Swaps in an antibody Fv against a Thermus heavy-metal-associated domain

The target is a heavy-metal-associated domain-containing protein from Thermus.

Target sequence: MNRVLIGIRGEPTPEGMERILKALRDLEGTSQVQATGPAQVLVEYDPQVLTVMDLLRTIREQGFLAGML

Starting Fv, numbered sequentially along each chain: VH: QVQLQQSGPGLVKPSQTLSLTCGISGDSISNRRNEWNWLRQSPSRGLEWLGRTYIKKGPINDYAVSMKSRITINPDTSRNQFSLQLNSVTPEDTAVYYCARWRGRPRGREDTGFDVWGRGTLVTVSS VL: QSVLTQPPSASGTPGQRVTISCSGSSSNIGLDPVNWYQQVPGKPPKLLIYYNNKRPSGVSDRFSGSKSGTSASLAISGLQSEDEADYYCEAGDVNNMAEVFGGGTKLTVL

Predicted starting complex, target first:
Amino acid sequence: MNRVLIGIRGEPTPEGMERILKALRDLEGTSQVQATGPAQVLVEYDPQVLTVMDLLRTIREQGFLAGML
Amino acid sequence: QVQLQQSGPGLVKPSQTLSLTCGISGDSISNRRNEWNWLRQSPSRGLEWLGRTYIKKGPINDYAVSMKSRITINPDTSRNQFSLQLNSVTPEDTAVYYCARWRGRPRGREDTGFDVWGRGTLVTVSS
Amino acid sequence: QSVLTQPPSASGTPGQRVTISCSGSSSNIGLDPVNWYQQVPGKPPKLLIYYNNKRPSGVSDRFSGSKSGTSASLAISGLQSEDEADYYCEAGDVNNMAEVFGGGTKLTVL
């Protein structure tokens, strides 16, 4: 398992953050997804299943830009 | 079998817009597994990724940082094709231009990379 | 001025093993899988290796890939004359949602 801290560009509303968290939790290969701030998400994932690009694409699909912190 | 057919003019004058089209057969531009890309290749710059489009709820575009001010990629779902427009061209934009499919995996385990390519279109920017 | 660094050329004789290196950074190869492409003159690139070390259907097991840290390597065993081509590495540039390539390596088979 790998862990990454992801910053969301802009400040998402609480509803926006919830969409991001749900989308990431629905991925096969994430084991823990947790908001660690109003624009920060900690993701634990299986690197044999997912890449960091997959995580960022998932957030992008919810309408947000993101990057590693 | 999936094929990409490129079309567009091979000669463009400086300061004008380069415009190319890539037709898709054997797959759908709306296939959520795949992403649709433009790349180019020249002796001086090698192989460069220019941008992509893919469709989820609506079209999503990503562009190379160096190209963002000049580039537009548009999907056309009714014709199953996508286009490249590159504004304000100079002789440094002379290259062979490729369209390519980025094949995703059904369950997100791995991306398969650029697995299908068009034949390439030489575009010369010259007076 | 490619983002990923490859040697511009490599060579070998038939039957030998050749390796081609690809060097990147923590924001690309360090975080994203590496793909490799073979390009015969006059043709578009062809996907050769994906996800660091996996082969598409129809690619010989003489081709193998590996990745360590911010670097990757393509190995070609049992070198044959038809292996003479240009080889490119590619990875995602994670923070820009972009793809970046190596400058290419021209492989000559003597």

All structures here are predictions, and effects on binding are computed from their interfaces rather than measured.

The first candidate pairs heavy R107M with light N95L. Heavy R107, in CDR-H3, grazes target E28, while light N95, in CDR-L3, hydrogen-bonds to the backbone of target M68. Computed binding goes down, and the Fv has no reliable placement. Leucine cannot make the asparagine's side-chain hydrogen bond, a plausible cost, although either swap could be responsible.

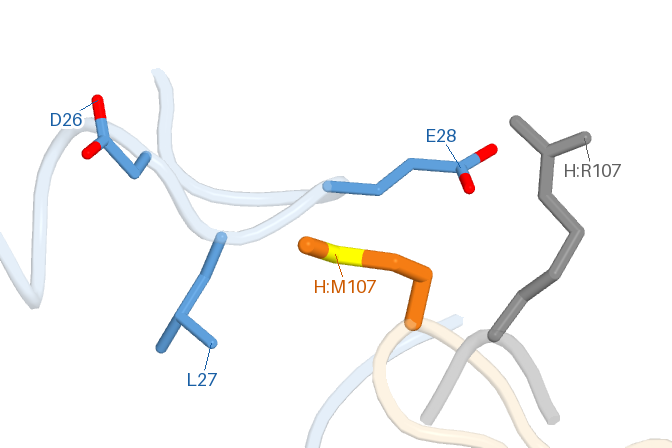
Heavy R107M, with the old side chain gray, the new one orange, and target D26, L27 and E28 blue. Dashes in these pictures mark polar contacts in a single prediction; the text counts only contacts that most of the models share.

Next come heavy Y54R and light D32L. Heavy Y54, in CDR-H2, lightly touches target E61, and light D32, in CDR-L1, brushes target T51 and M53. This is a poorer predicted binder than the starting sequence. The model settles on no clear pose, and such marginal old contacts do not explain why.

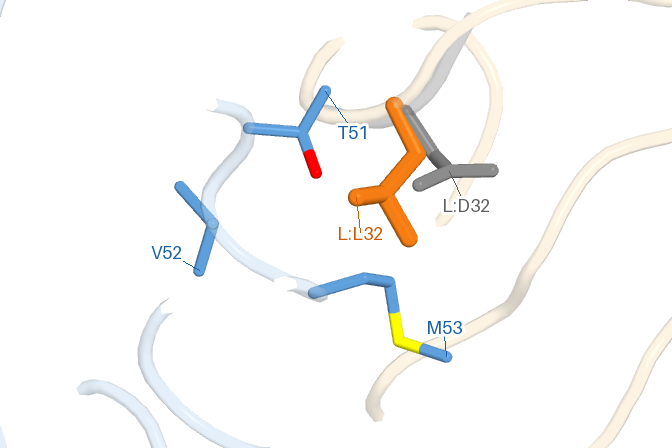
Light D32L laid onto the parent pose, beside target T51, V52 and M53.

Heavy E35A and light V94T replace a CDR-H1 glutamate that forms a salt bridge with target R57 and a CDR-L3 valine resting against target V52 and M53. Computed binding is about level, and the parent sequence stays. Threonine, similar in shape to valine, keeps that packing and adds a backbone-to-backbone hydrogen bond with target M68. Heavy A35 makes no stable contact, and light M97 trades target M53 for R60. The salt bridge may be dispensable, or the gains may offset its loss.

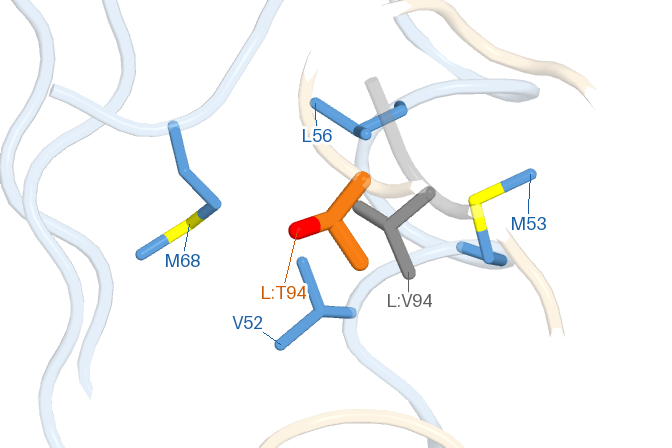
Light V94T with target V52, M53, L56 and M68.

Heavy R107Y and G108S change neighboring CDR-H3 residues that only skim target E28 and V49, respectively. The pair is computed to be unfavorable, with no dependable complex. The loop may need glycine's flexibility or accommodate a rigid ring poorly, but these possibilities cannot be separated.

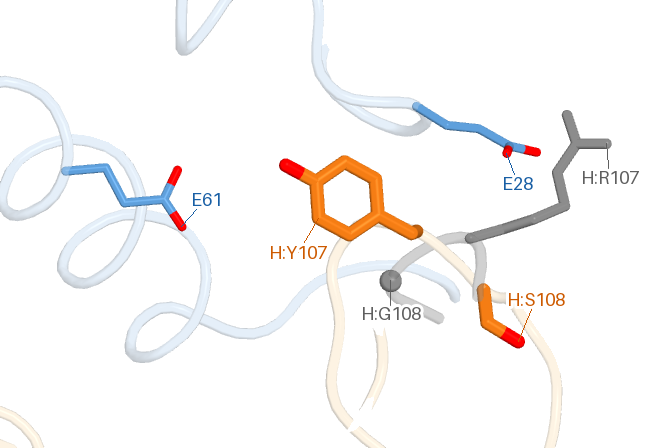
Heavy R107Y and G108S with target E28 and E61.

Heavy E35G alters the salt-bridge partner of target R57, and light D32Y enlarges a residue at the fringe of target T51 and M53. The candidate underperforms in silico, and its pose is uncertain. Since the candidate with heavy E35A tolerates losing that bridge, a loosened backbone at the glycine or the tyrosine's bulk may matter more here.

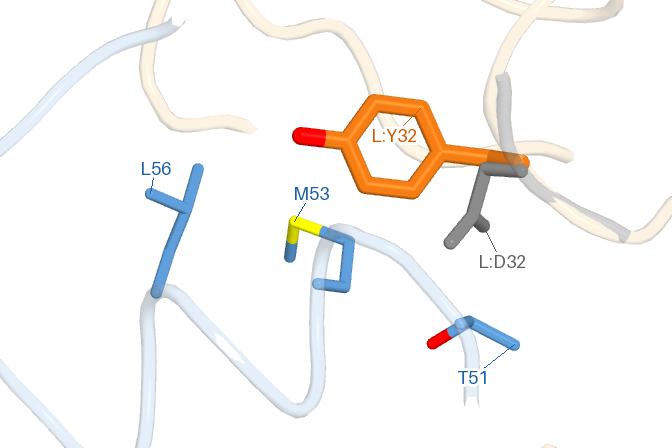
Light D32Y overlaid on the parent pose, with target T51, M53 and L56.

Light D32Y, at that same faint contact, is now combined with heavy I60D. The isoleucine, in CDR-H2, lies against the target's helical R60 and E61. Computed binding falls, leaving no trustworthy pose. Aspartate would remove nonpolar packing and bring a negative charge near target E61, though the light-chain swap is also suspect: every candidate replacing light D32 so far fares worse.

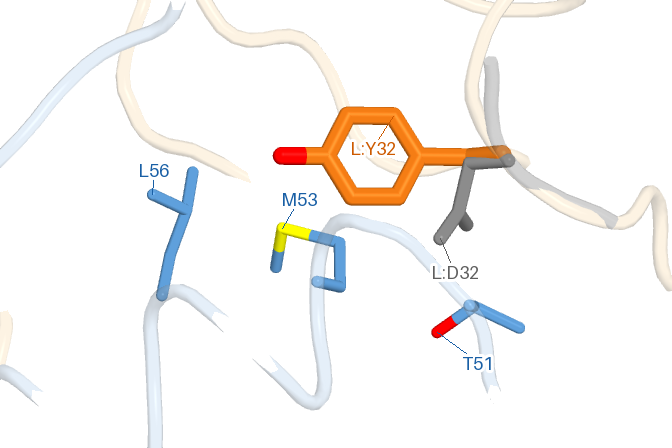
Target T51, M53 and L56 around light D32Y, laid onto the parent pose.

Heavy N61S and R107Q follow. Heavy N61 uses its backbone to hydrogen-bond to target R60, and heavy R107 just reaches target E28. Predicted binding is essentially unchanged, so neither swap is kept. Serine preserves the bond, as expected for a main-chain interaction. Glutamine packs against target E28 and hydrogen-bonds to it, and light N95 gains a backbone hydrogen bond to target R9. These added contacts bring no evident net benefit.

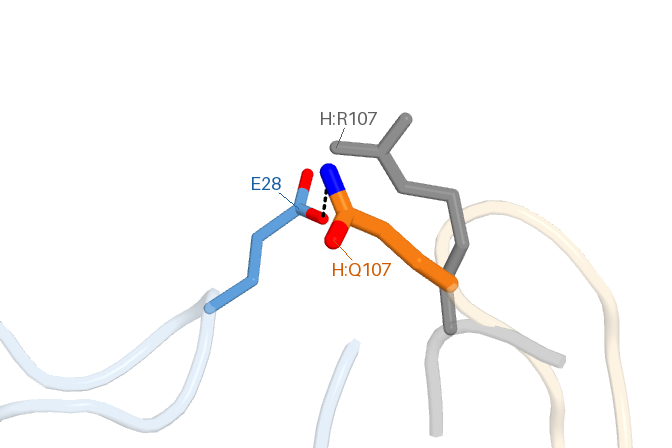
Heavy R107Q beside target E28.

Heavy K56A and R105Y each remove a positive charge. Heavy K56, in CDR-H2, packs against target E61 and forms a salt bridge with it, while heavy R105, in CDR-H3, grazes target V49. The candidate is a far better predicted binder and becomes the parent sequence.

Heavy Y105 now lies against target R57 and hydrogen-bonds to target T58. Heavy A56 still touches target E61, while heavy R32 takes over the salt bridge and makes a backbone hydrogen bond to target R57. That target arginine is now near the like charge of heavy R32 instead of heavy R52, and it loses its salt bridge with light E99. Tyrosine plausibly suits this helix by offering a flat, uncharged face to the arginine and a polar partner to the threonine. Alanine may make room for heavy R32, however, so the credit belongs to the pair.

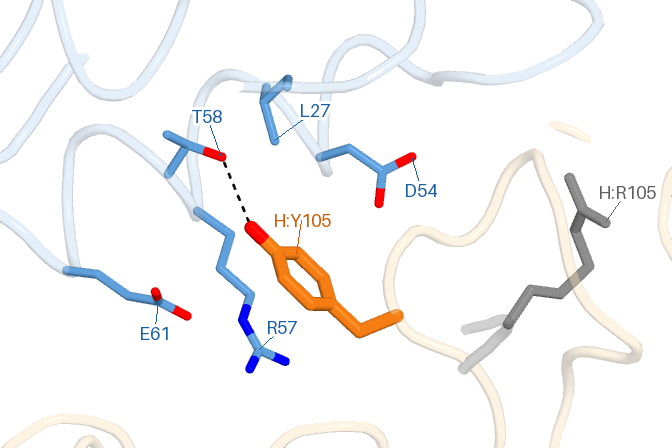
Heavy R105Y with target L27, D54, R57, T58 and E61, the old binder laid onto the new pose.

On this parent sequence, heavy G104Y is paired with light N95S. The glycine has no persistent target contact, whereas the asparagine rests on target G67 and M68 and hydrogen-bonds to the latter's backbone. Computed binding drops sharply, and no convincing complex emerges. Serine may be too short to preserve those contacts, or the added ring may disturb CDR-H3 in this setting.

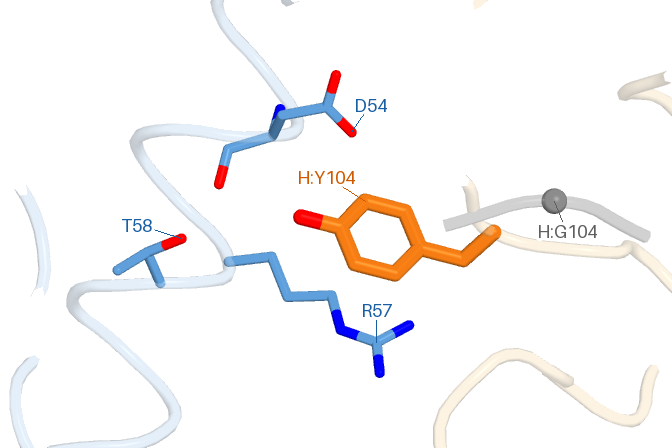
Heavy G104Y laid onto the parent pose, near target D54, R57 and T58.

The next candidate carries heavy Y54F and R107Y. In the current parent sequence, heavy Y54 leans on target R57, and heavy R107 packs against target M53 and D54, with a backbone hydrogen bond to the aspartate. The swaps are computed to be strongly unfavorable, and the pose is unresolved. The lost hydroxyl could matter, but heavy R107Y also appears in an earlier unfavorable candidate, suggesting that a ring fits there less well than flexible arginine or glutamine.

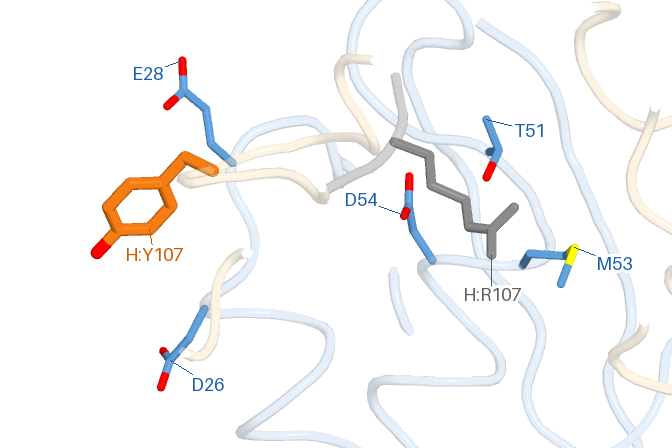
Heavy R107Y overlaid on the parent pose, with target D26, E28, T51, M53 and D54.

Light L31S and M97D make hydrophobic positions polar. The CDR-L1 leucine touches target M68, and the CDR-L3 methionine spans target M53, L56 and R57. Computed binding goes up, and both swaps join the parent sequence.

Light S31 still meets target M68, while light D97 packs only against target L56. Light V94 gains packing and a backbone-to-backbone hydrogen bond with target M68, and light N95 exchanges its bond to that residue for a backbone hydrogen bond to target R9. Smaller side chains may let CDR-L3 settle against the target strand. A negative charge may also suit the arginine-bearing helix, though no salt bridge to light D97 appears. Neither swap is tested alone.

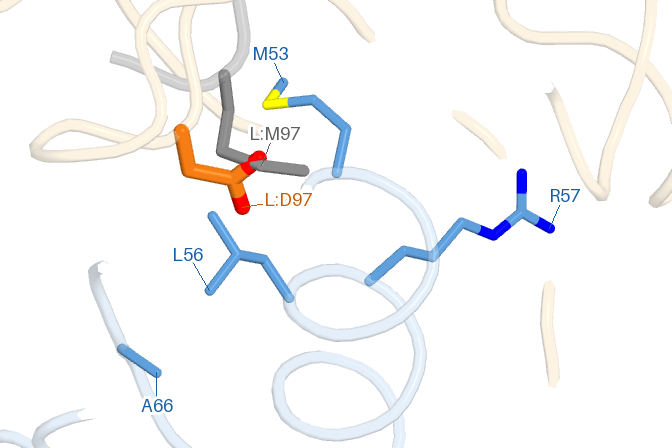
Light M97D with target M53, L56, R57 and A66.

Heavy G104Y and light N95S are tried on the updated parent sequence, where the glycine still lacks a steady partner and the asparagine has its backbone bond to target R9. The candidate underperforms badly in silico and cannot be placed reliably. Serine could in principle keep a backbone bond, so that contact alone does not explain the result. Asparagine may help shape the loop.

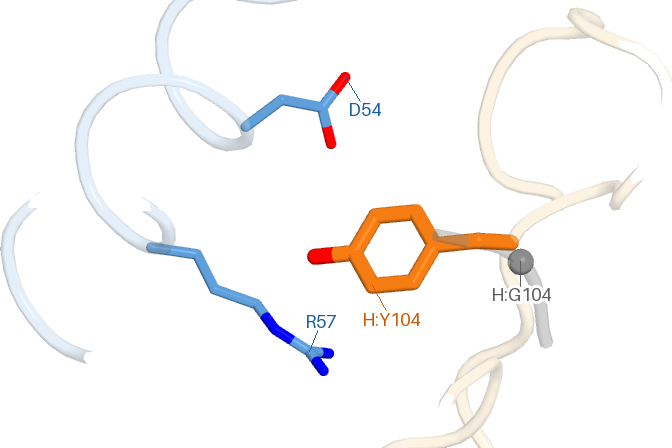
Heavy G104Y laid onto the parent pose, beside target D54 and R57.

Heavy G104Y is next combined with heavy G108P. The first glycine has no lasting target contact, and the second hydrogen-bonds through its backbone to target D54. This is a much poorer predicted binder, without a well-defined pose. Proline lacks a backbone NH and restricts the chain's angles, so it could break that bond or distort CDR-H3, though its effect is not isolated.

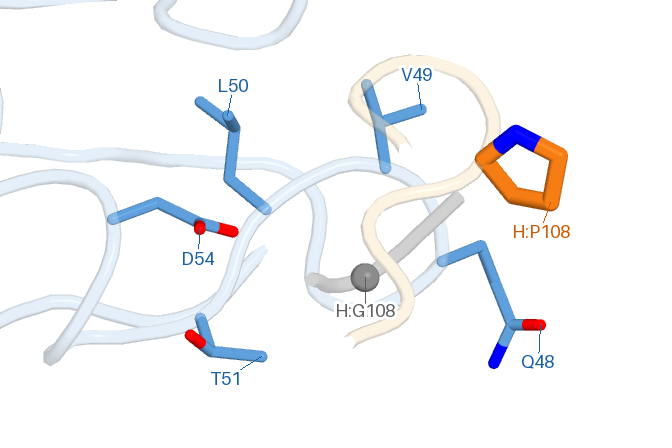
Heavy G108P overlaid on the parent pose, with target Q48, V49, L50, T51 and D54.

Another candidate joins heavy G104Y, at the same unengaged glycine, with light E99W, where the glutamate only brushes target M53. Computed binding holds roughly steady, and the parent sequence is retained. Heavy Y104 packs against target D54 and R57, and light W99 against target M53. Heavy E35 gains packing on target R57 and a salt bridge with target R60, which now sits near the like charge of heavy R52. Meanwhile, heavy Y105 loses its contacts with target R57 and T58, and heavy N61 loses its bond to target R60. Gains and losses appear to cancel. Tyrosine can thus fit at heavy 104, and its earlier outcomes probably depend on the accompanying swaps.

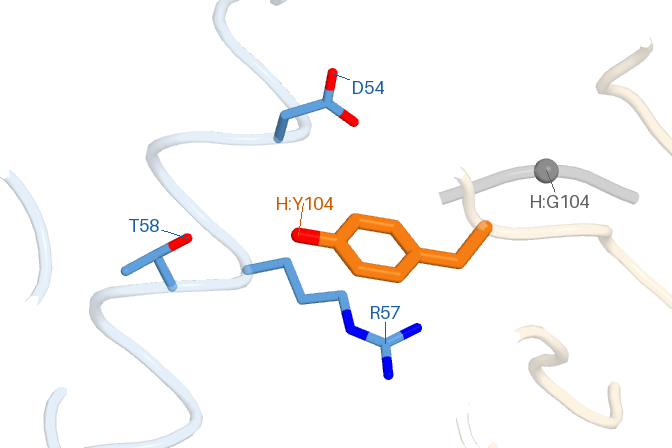
Heavy G104Y with target D54, R57 and T58.

Heavy Y54W and light N96I replace a tyrosine lying against target R57 and a CDR-L3 asparagine in glancing contact with target R9. Computed binding goes down steeply, with no credible pose. Tryptophan may be too large, but phenylalanine and arginine also occur here in unfavorable candidates, hinting that tyrosine's ring and hydroxyl both matter. Each comes with a second swap, so this remains an inference.

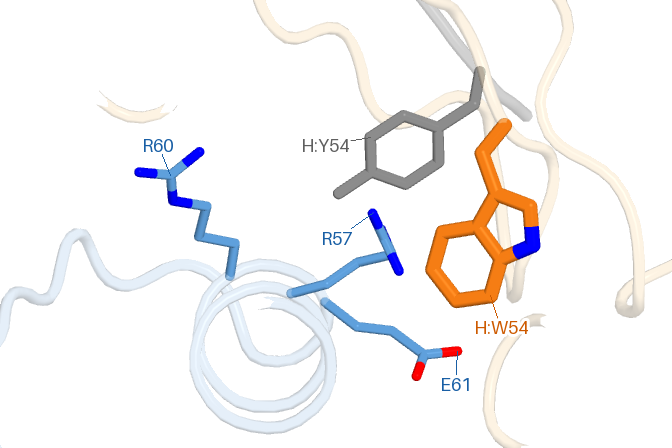
Heavy Y54W with target R57, R60 and E61.

The best design carries heavy K56A and R105Y with light L31S and M97D. It is a far better predicted binder than the starting Fv, and its interface is modelled with confidence.

Final sequence: VH: QVQLQQSGPGLVKPSQTLSLTCGISGDSISNRRNEWNWLRQSPSRGLEWLGRTYIAKGPINDYAVSMKSRITINPDTSRNQFSLQLNSVTPEDTAVYYCARWRGYPRGREDTGFDVWGRGTLVTVSS VL: QSVLTQPPSASGTPGQRVTISCSGSSSNIGSDPVNWYQQVPGKPPKLLIYYNNKRPSGVSDRFSGSKSGTSASLAISGLQSEDEADYYCEAGDVNNDAEVFGGGTKLTVL

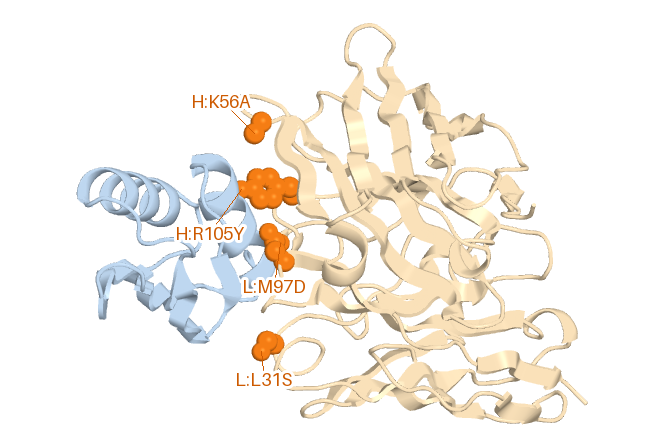
The final complex, with the target pale blue, the binder pale orange, and side chains that differ from the start as orange spheres.

The predictions favor a binder that surrounds the target helix from V52 to E61. Target R57 takes tyrosine packing from heavy 54 and 105 and an acid at heavy 35. Target R60 takes an acid at heavy 62 and nonpolar packing from heavy I60, while target E61 pairs with heavy R32 and touches a small residue at heavy 56. In CDR-H3, the backbones of heavy R107 and G108 hold target D54, and heavy R109 pairs with target E28. On the light chain, the models favor a compact branched residue at 94 against target V52, M53 and M68, asparagine at 95, and the combination of small polar residues at 31 and 97.

The predictions disfavor candidates that replace heavy Y54, heavy G108 or light N95, or that put an acid at heavy 60, glycine at heavy 35, tyrosine or methionine at heavy 107, or a bulky hydrophobic residue at light 32. All of these cautions come from paired swaps. Extra aromatic packing brings no computed gain where existing contacts with the target helix are lost in exchange.